The target is the transcription factor Pcc1 from a Candidatus Woesearchaeota archaeon, possibly one domain of it: MDYTCELIINLDCKEVEHFYKSLLPELENGERDRCEFSVHKLKDKIKINIKAKDSVALRATLNNITKLFTVYEKIAQTRNSGF

The starting design is a 72-residue minibinder: SIFMIITITKPKPKPGKPPKPRRAAAKIFFEDNRLYIYIGRIDENGNVRFVGRISDEDEYLEELFEVLEEQQ

The two are predicted to dock like this:
Amino acid sequence: MDYTCELIINLDCKEVEHFYKSLLPELENGERDRCEFSVHKLKDKIKINIKAKDSVALRATLNNITKLFTVYEKIAQTRNSGF
Amino acid sequence: SIFMIITITKPKPKPGKPPKPRRAAAKIFFEDNRLYIYIGRIDENGNVRFVGRISDEDEYLEELFEVLEEQQ
């Protein structure tokens, strides 16, 4: 696996746990044959390291992860706007 | 809101050259019932310059990969 990617995702510390919980099933159900993942949850950020077999696998994985960001932001705004 | 830094290291394209990491930034937030997406270039000093608003999920991914691929 020759391609590597690091995602550093900065969130409000109160949202890290919710986003992490949304992210974890997607990574666990992902294509392990073409990509390897490591996820580190910190106080105000999540770090994801991706090792991919080729650029197609990396792009597909990034597409899946970043689509979760847009879904998560819509849900998070709904929770916080209830205020 | 989400602010992220994406760093990609490609395999060595040529023998004897170390791979150079490619970086981009993204800011994603939902406000006033609308999704806002900004893709940013990161200069050699670490400063981020975001381009305009991109609200289409497919469109921002293309912009993100364009930023990553234009770098040395």

The site combines a target strand, roughly Tyr3 to Asn10, with a helix running from about Ser55 to Gln77. The binder's first strand pairs with the target strand through backbone hydrogen bonds, while its sheet and helix lean on the target helix. All structures and effects here come from computation, with none measured by experiment.

Edits always refer to the binder. Each variant is built on and compared with the best design so far, called the reference.

The first variant combines Phe3Asp, Met4Phe and Glu62Met, and predicted binding is about the same. Phe4 keeps methionine's contacts with target Ile9 and Phe69 and adds Leu7 and Thr66, so a ring seems to fit this greasy groove. Asp3 still pairs with target Asn10, and Met62 makes no lasting contact.

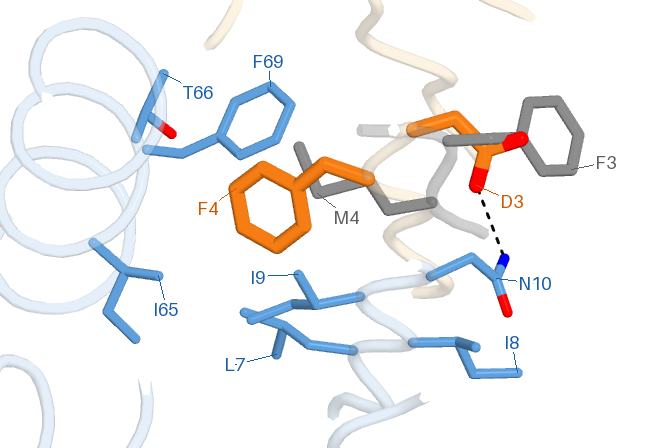
Met4Phe and Phe3Asp near target Leu7, Ile9, Asn10 and Phe69, with old side chains gray, new ones orange and target residues blue. The close-ups each come from a single predicted structure, whose polar contacts are dashed; only those that persist from model to model count as bonds in the text.

Phe30Leu, Leu61Gln and Phe65Leu give a poorer predicted binder. Both new leucines reach less of the target helix than the rings did: position 30 loses Gln77 and position 65 loses Leu62. Gln61 still touches target Asn63, but with a more polar side chain. Any of the three could contribute.

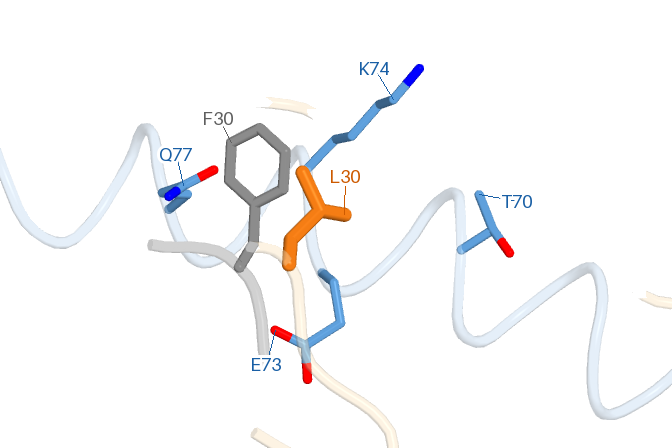
Phe30Leu beside target Thr70, Glu73, Lys74 and Gln77.

Ser1Ala, Ile6Glu and Leu35Ile are computed to be strongly unfavorable, leaving no reliable model of the complex. Ile6 lay against target Leu7, and burying a carboxylate there is the likeliest problem. Ser1 had only grazed the target, while Leu35 touched its Thr70.

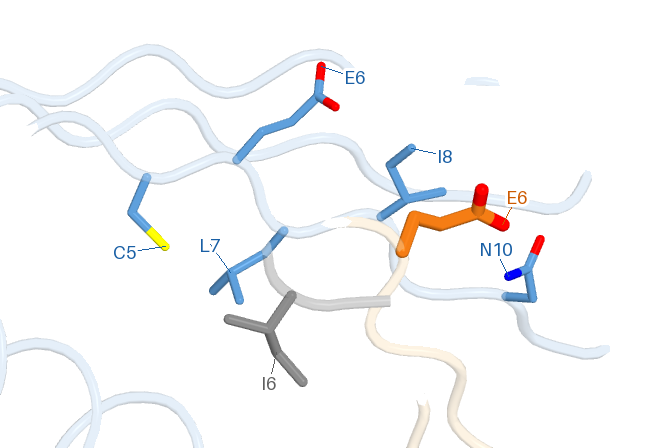
Ile6Glu near target Cys5, Leu7 and Ile8, with the variant laid onto the earlier design's pose.

Phe29His with Phe65Ile leaves predicted binding essentially unchanged. Ile65 keeps target Arg59 but gives up Leu62, and His29 only brushes Glu73. Binder Ile28 and Phe30 gain contacts with the target helix, perhaps offsetting the loss.

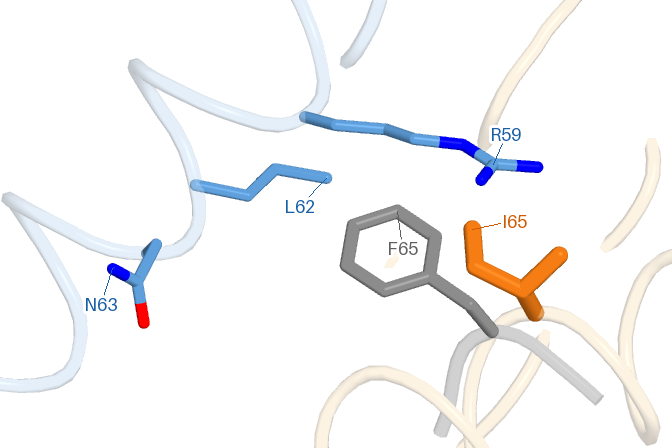
Phe65Ile beside target Arg59, Leu62 and Asn63.

Thr9Tyr and Tyr36Phe make a better predicted binder, which becomes the reference. Tyr9 retains the backbone bond to target Thr4 and now also rests against that residue, as a broad ring can across paired strands. Position 36 has no stable target contact before or after, so any effect there is probably indirect.

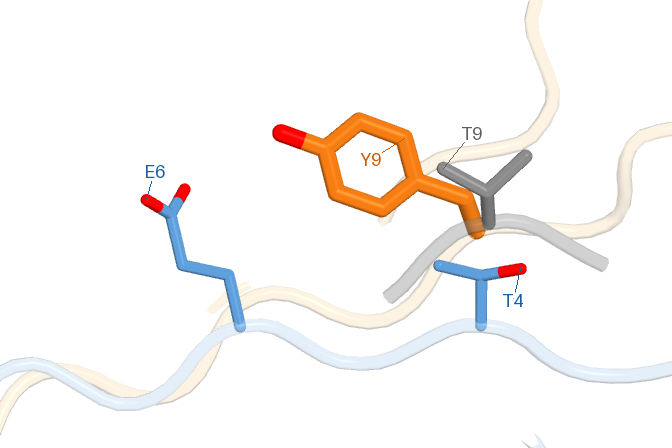
Thr9Tyr next to target Thr4 and Glu6.

The combination of Ile2Arg, Phe3Tyr and Lys10His is computed to be favorable and is carried forward. Ile2 touched target Leu11, Phe69 and Glu73. Arg2 lets go of Phe69 but forms salt bridges with Asp12, Glu15 and Glu73, an acidic cluster suited to a positive charge. Tyr3 and His10 keep their predecessors' contacts. The bridges are the most visible change, though their share of the gain is not isolated.

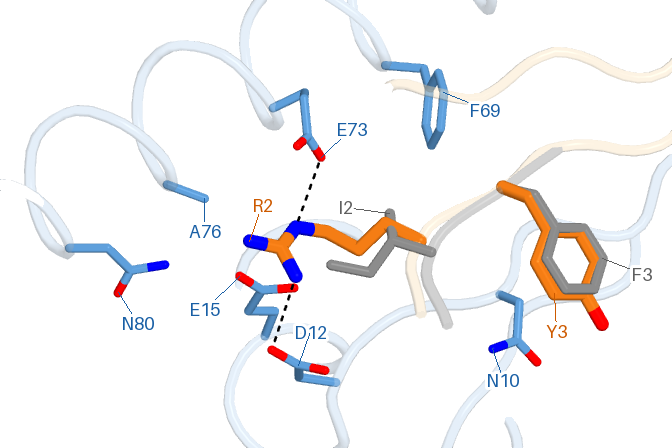
Ile2Arg and Phe3Tyr near target Asn10, Asp12, Glu15 and Glu73.

With Arg2Tyr, Tyr60Ala and Phe65Arg, the design is a far poorer predicted binder and has no dependable docking position. Tyrosine cannot make Arg2's salt bridges, and alanine cannot supply Tyr60's hydrogen bond to target Thr66. Arg65 also brings a positive charge to where a ring lay against target Leu58 and Arg59.

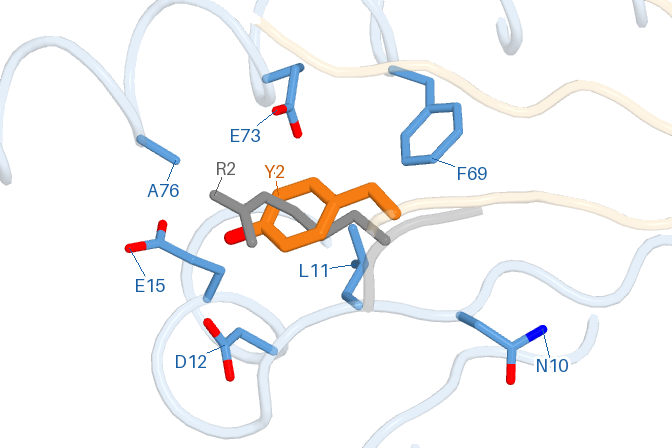
Arg2Tyr near target Asp12, Glu15 and Glu73.

Arg2Glu, Tyr3Phe and Met4Ser are computed to be highly unfavorable. The binder strand slips by one residue: Glu2 pairs with target Asn10, Ser4 pairs with target Ile8, and Phe3 takes the groove that Met4 filled. This suggests the groove needs a sizable nonpolar occupant, which serine cannot provide. Arg2's salt bridges vanish too.

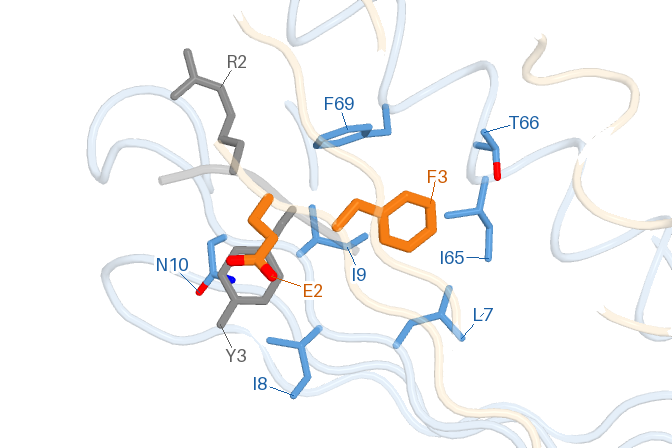
Arg2Glu and Tyr3Phe near target Leu7, Ile9, Asn10 and Phe69, with the old binder laid onto the new pose.

A much poorer predicted binder results from Tyr9Phe, Tyr60Phe and Phe65Val. Removing the two hydroxyls costs hydrogen bonds to target Glu6 and Thr66. Val65 reaches only target Arg59, whereas the ring also covered Tyr3, Ser55 and Leu58. Since isoleucine was tolerated at 65 earlier, its smaller size may be only part of the explanation.

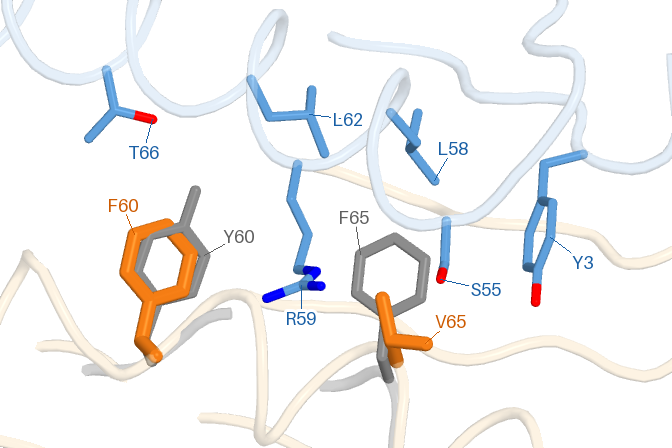
Phe65Val and Tyr60Phe near target Tyr3, Leu58, Arg59 and Thr66.

Ile5Glu, Ala25Ile and Arg41Tyr yield a better predicted binder and the new reference. Glu5 keeps the same backbone pairing with target Ile8, and positions 25 and 41 have no persistent target contact in either form. Binder Ile8 trades target Cys5 for Leu62, but the contacts do not really explain the gain.

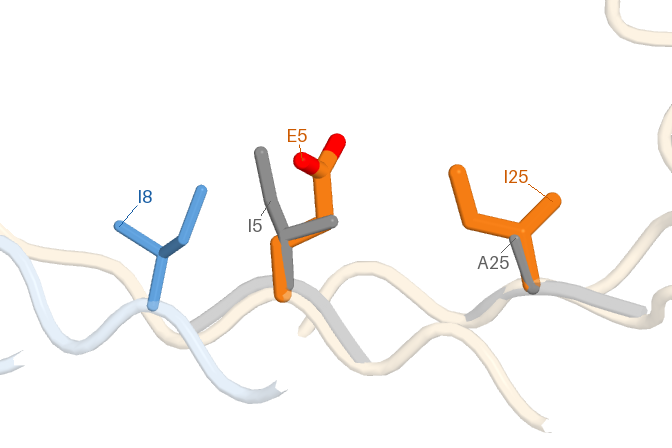
Ile5Glu and Ala25Ile, shown with target Ile8.

Glu57Pro, Tyr60Lys and Glu62Lys prove strongly unfavorable in the computation. Pro57 loses glutamate's contact with target Thr70, and Lys60 touches Asn63 instead of packing against and hydrogen bonding to Thr66. Position 62 merely skims target Arg59 either way, so the first two edits are the likelier causes.

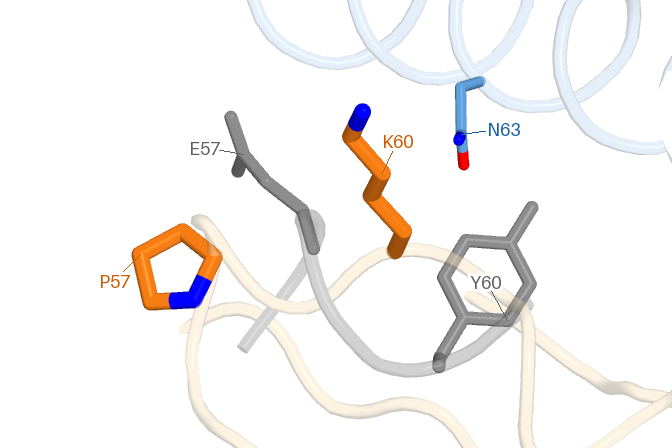
Tyr60Lys and Glu57Pro near target Asn63, with the old binder laid onto the new pose.

Arg2Gln plus Glu62Lys is computed to be roughly neutral. Gln2 loses all three salt bridges yet still lies against target Leu11 and Glu73, and Lys62 makes no regular contact. The bridges therefore seem less important than they look, perhaps because exposed charges are already well satisfied by water.

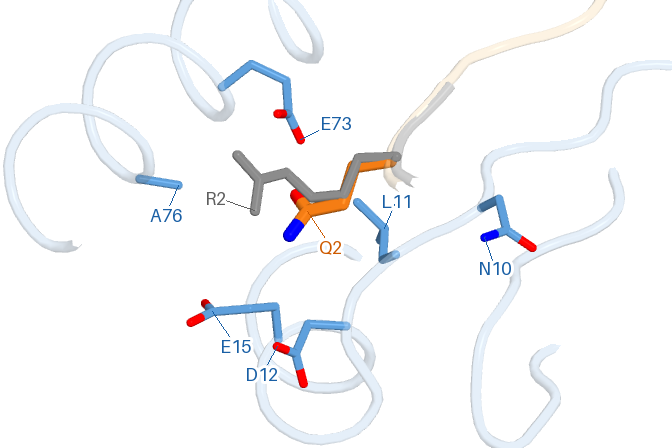
Arg2Gln among target Leu11, Asp12, Glu15 and Glu73.

Arg2Asp and Thr7Leu also make little difference to predicted binding. Asp2 sits near the like charge of target Glu73, but keeps the packing there and on Leu11 and hydrogen bonds to the backbone of Asp12. Leu7 preserves its pairing with target Glu6 and adds side-chain contact. These gains may balance the lost bridges.

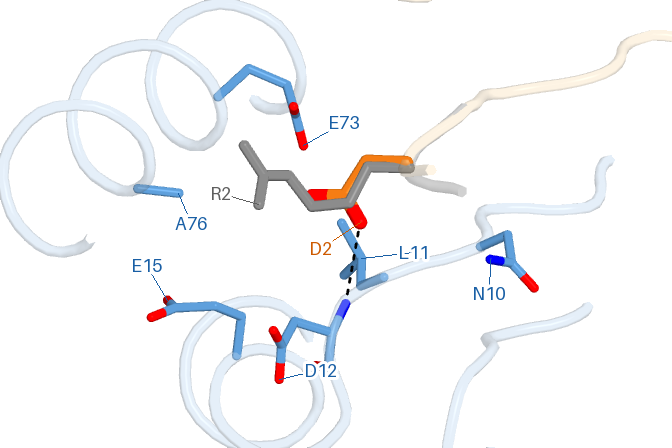
Arg2Asp among target Leu11, Asp12, Glu15 and Glu73.

The variant with Pro11Ile, Glu57Thr and Leu61Met is a poorer predicted binder. Pro11 nestled against the target's first three residues, whereas Ile11 bonds to the backbone of Asp2 and touches Thr4. Along the target helix, position 57 moves from Thr70 to Thr66, and position 61 swaps Asn63 for Arg59. No single cause stands out.

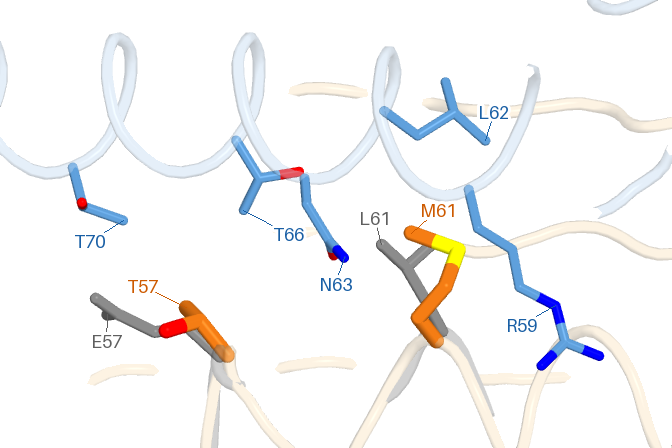
Leu61Met and Glu57Thr along target Arg59, Leu62, Asn63, Thr66 and Thr70.

Tyr3Glu, Met4Lys and Glu57Asp are computed to be very unfavorable, and no trustworthy complex emerges. Lys4 would put a charge where methionine met target Ile9, Thr66 and Phe69, a plausible cause. An acid at position 3 was tolerated earlier, while the shorter Asp57 might fall short of target Thr70.

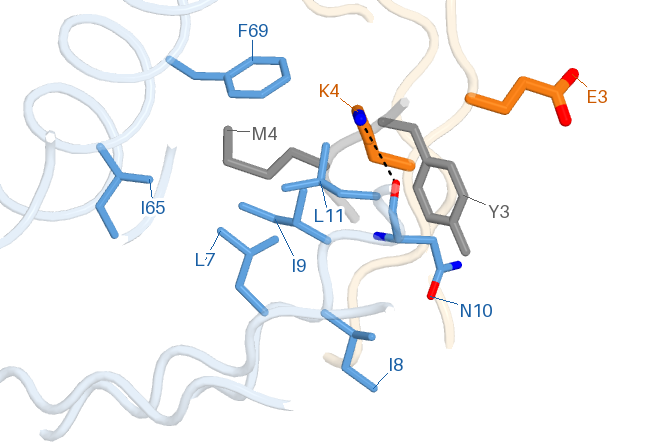
Met4Lys and Tyr3Glu near target Leu7, Ile9, Asn10 and Phe69.

Met4Phe, Ile28Tyr and Glu57Asp produce a far poorer predicted binder. Phe4 again adds target Leu7, and Tyr28 extends from Phe69 to Thr70 and Glu73, hydrogen bonding to the threonine. However, Asp57 loses target Thr70, and binder Ile6 and Ile8 lose target Leu7 and Leu62. Phe4 was tolerated before, so suspicion falls on the shorter acid or on crowding by two new rings.

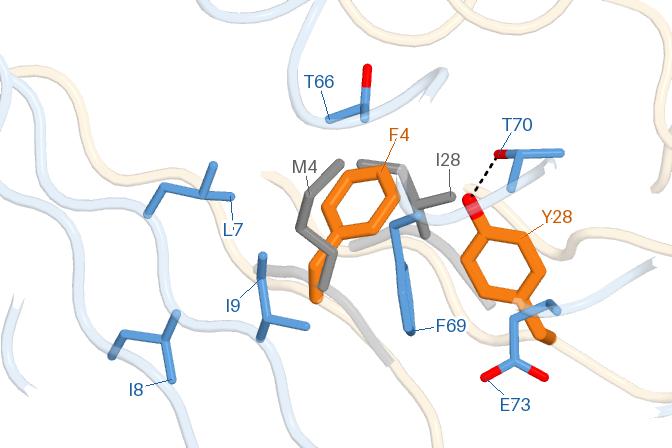
Met4Phe and Ile28Tyr against target Leu7, Ile9, Phe69, Thr70 and Glu73.

Glu57Phe with Leu68Glu is computed to be markedly unfavorable. Phe57 spreads from target Thr70 onto Thr66 and Lys67, but these are polar partners for a nonpolar ring. Glu68 abandons leucine's packing against target Tyr3, and binder Glu69 loses its hydrogen bond to the same tyrosine, which may loosen that end of the interface.

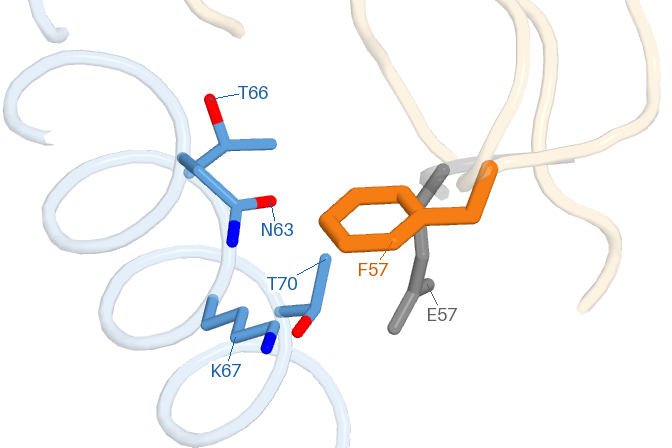
Glu57Phe beside target Thr66, Lys67 and Thr70.

Arg2Glu and Leu61Ile give a poorer predicted binder. Glu2 bonds to the backbone of target Asp12 but replaces salt bridges with like-charge approaches to Asp12 and Glu73. Ile61 keeps target Leu62 and Asn63 and adds Arg59. Because aspartate was tolerated at position 2, charge alone is an incomplete explanation, and the branched isoleucine may suit the binder's helix less well.

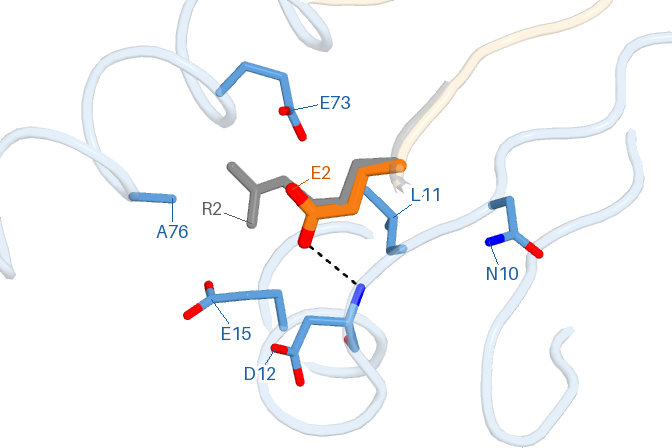
Arg2Glu among target Leu11, Asp12, Glu15 and Glu73.

The best design overall carries Ile2Arg, Phe3Tyr, Ile5Glu, Thr9Tyr, Lys10His, Ala25Ile, Tyr36Phe and Arg41Tyr. It is a far better predicted binder than the start, with a confidently modelled interface: SRYMEITIYHPKPKPGKPPKPRRAIAKIFFEDNRLFIYIGYIDENGNVRFVGRISDEDEYLEELFEVLEEQQ

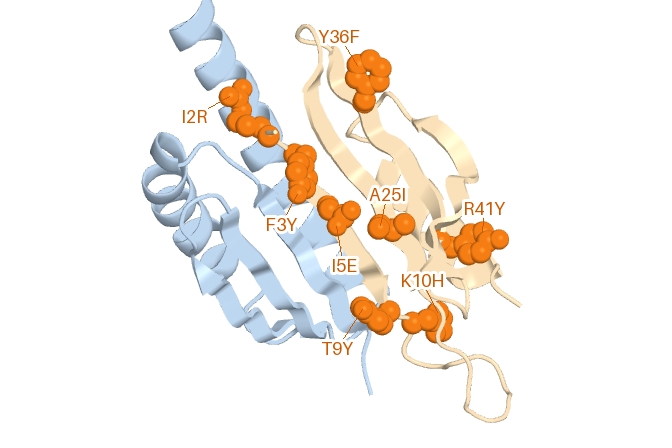
The final complex, with the target pale blue, the binder pale orange and side chains that differ from the start as orange spheres.

For this target, the predictions favor a binder strand paired through positions 3, 5, 7 and 9, with nonpolar side chains in between. Position 4 suits methionine, or in one setting phenylalanine, against target Ile9 and Phe69, while Ile6 and Ile8 cover target Leu7, Leu58 and Leu62. Tyrosine fits at 9, across from target Thr4 and Glu6. Arginine at 2 complements the acidic cluster, though glutamine and aspartate appear tolerable.

Along the target helix, the predictions favor keeping Ile28 on target Phe69, Phe30 by Glu73, Glu57 by Thr70, Tyr60 bonded to Thr66 and Leu61 against Leu62 and Asn63. Every variant that replaces binder residue 57, 60 or 61 fares worse, though always alongside other edits. Bulky nonpolar residues at 65 and 68 cover target Tyr3. The choices to avoid appear to be charges at 4, 6, 65 or 68, a small polar residue at 4, and loss of the hydroxyl at 60.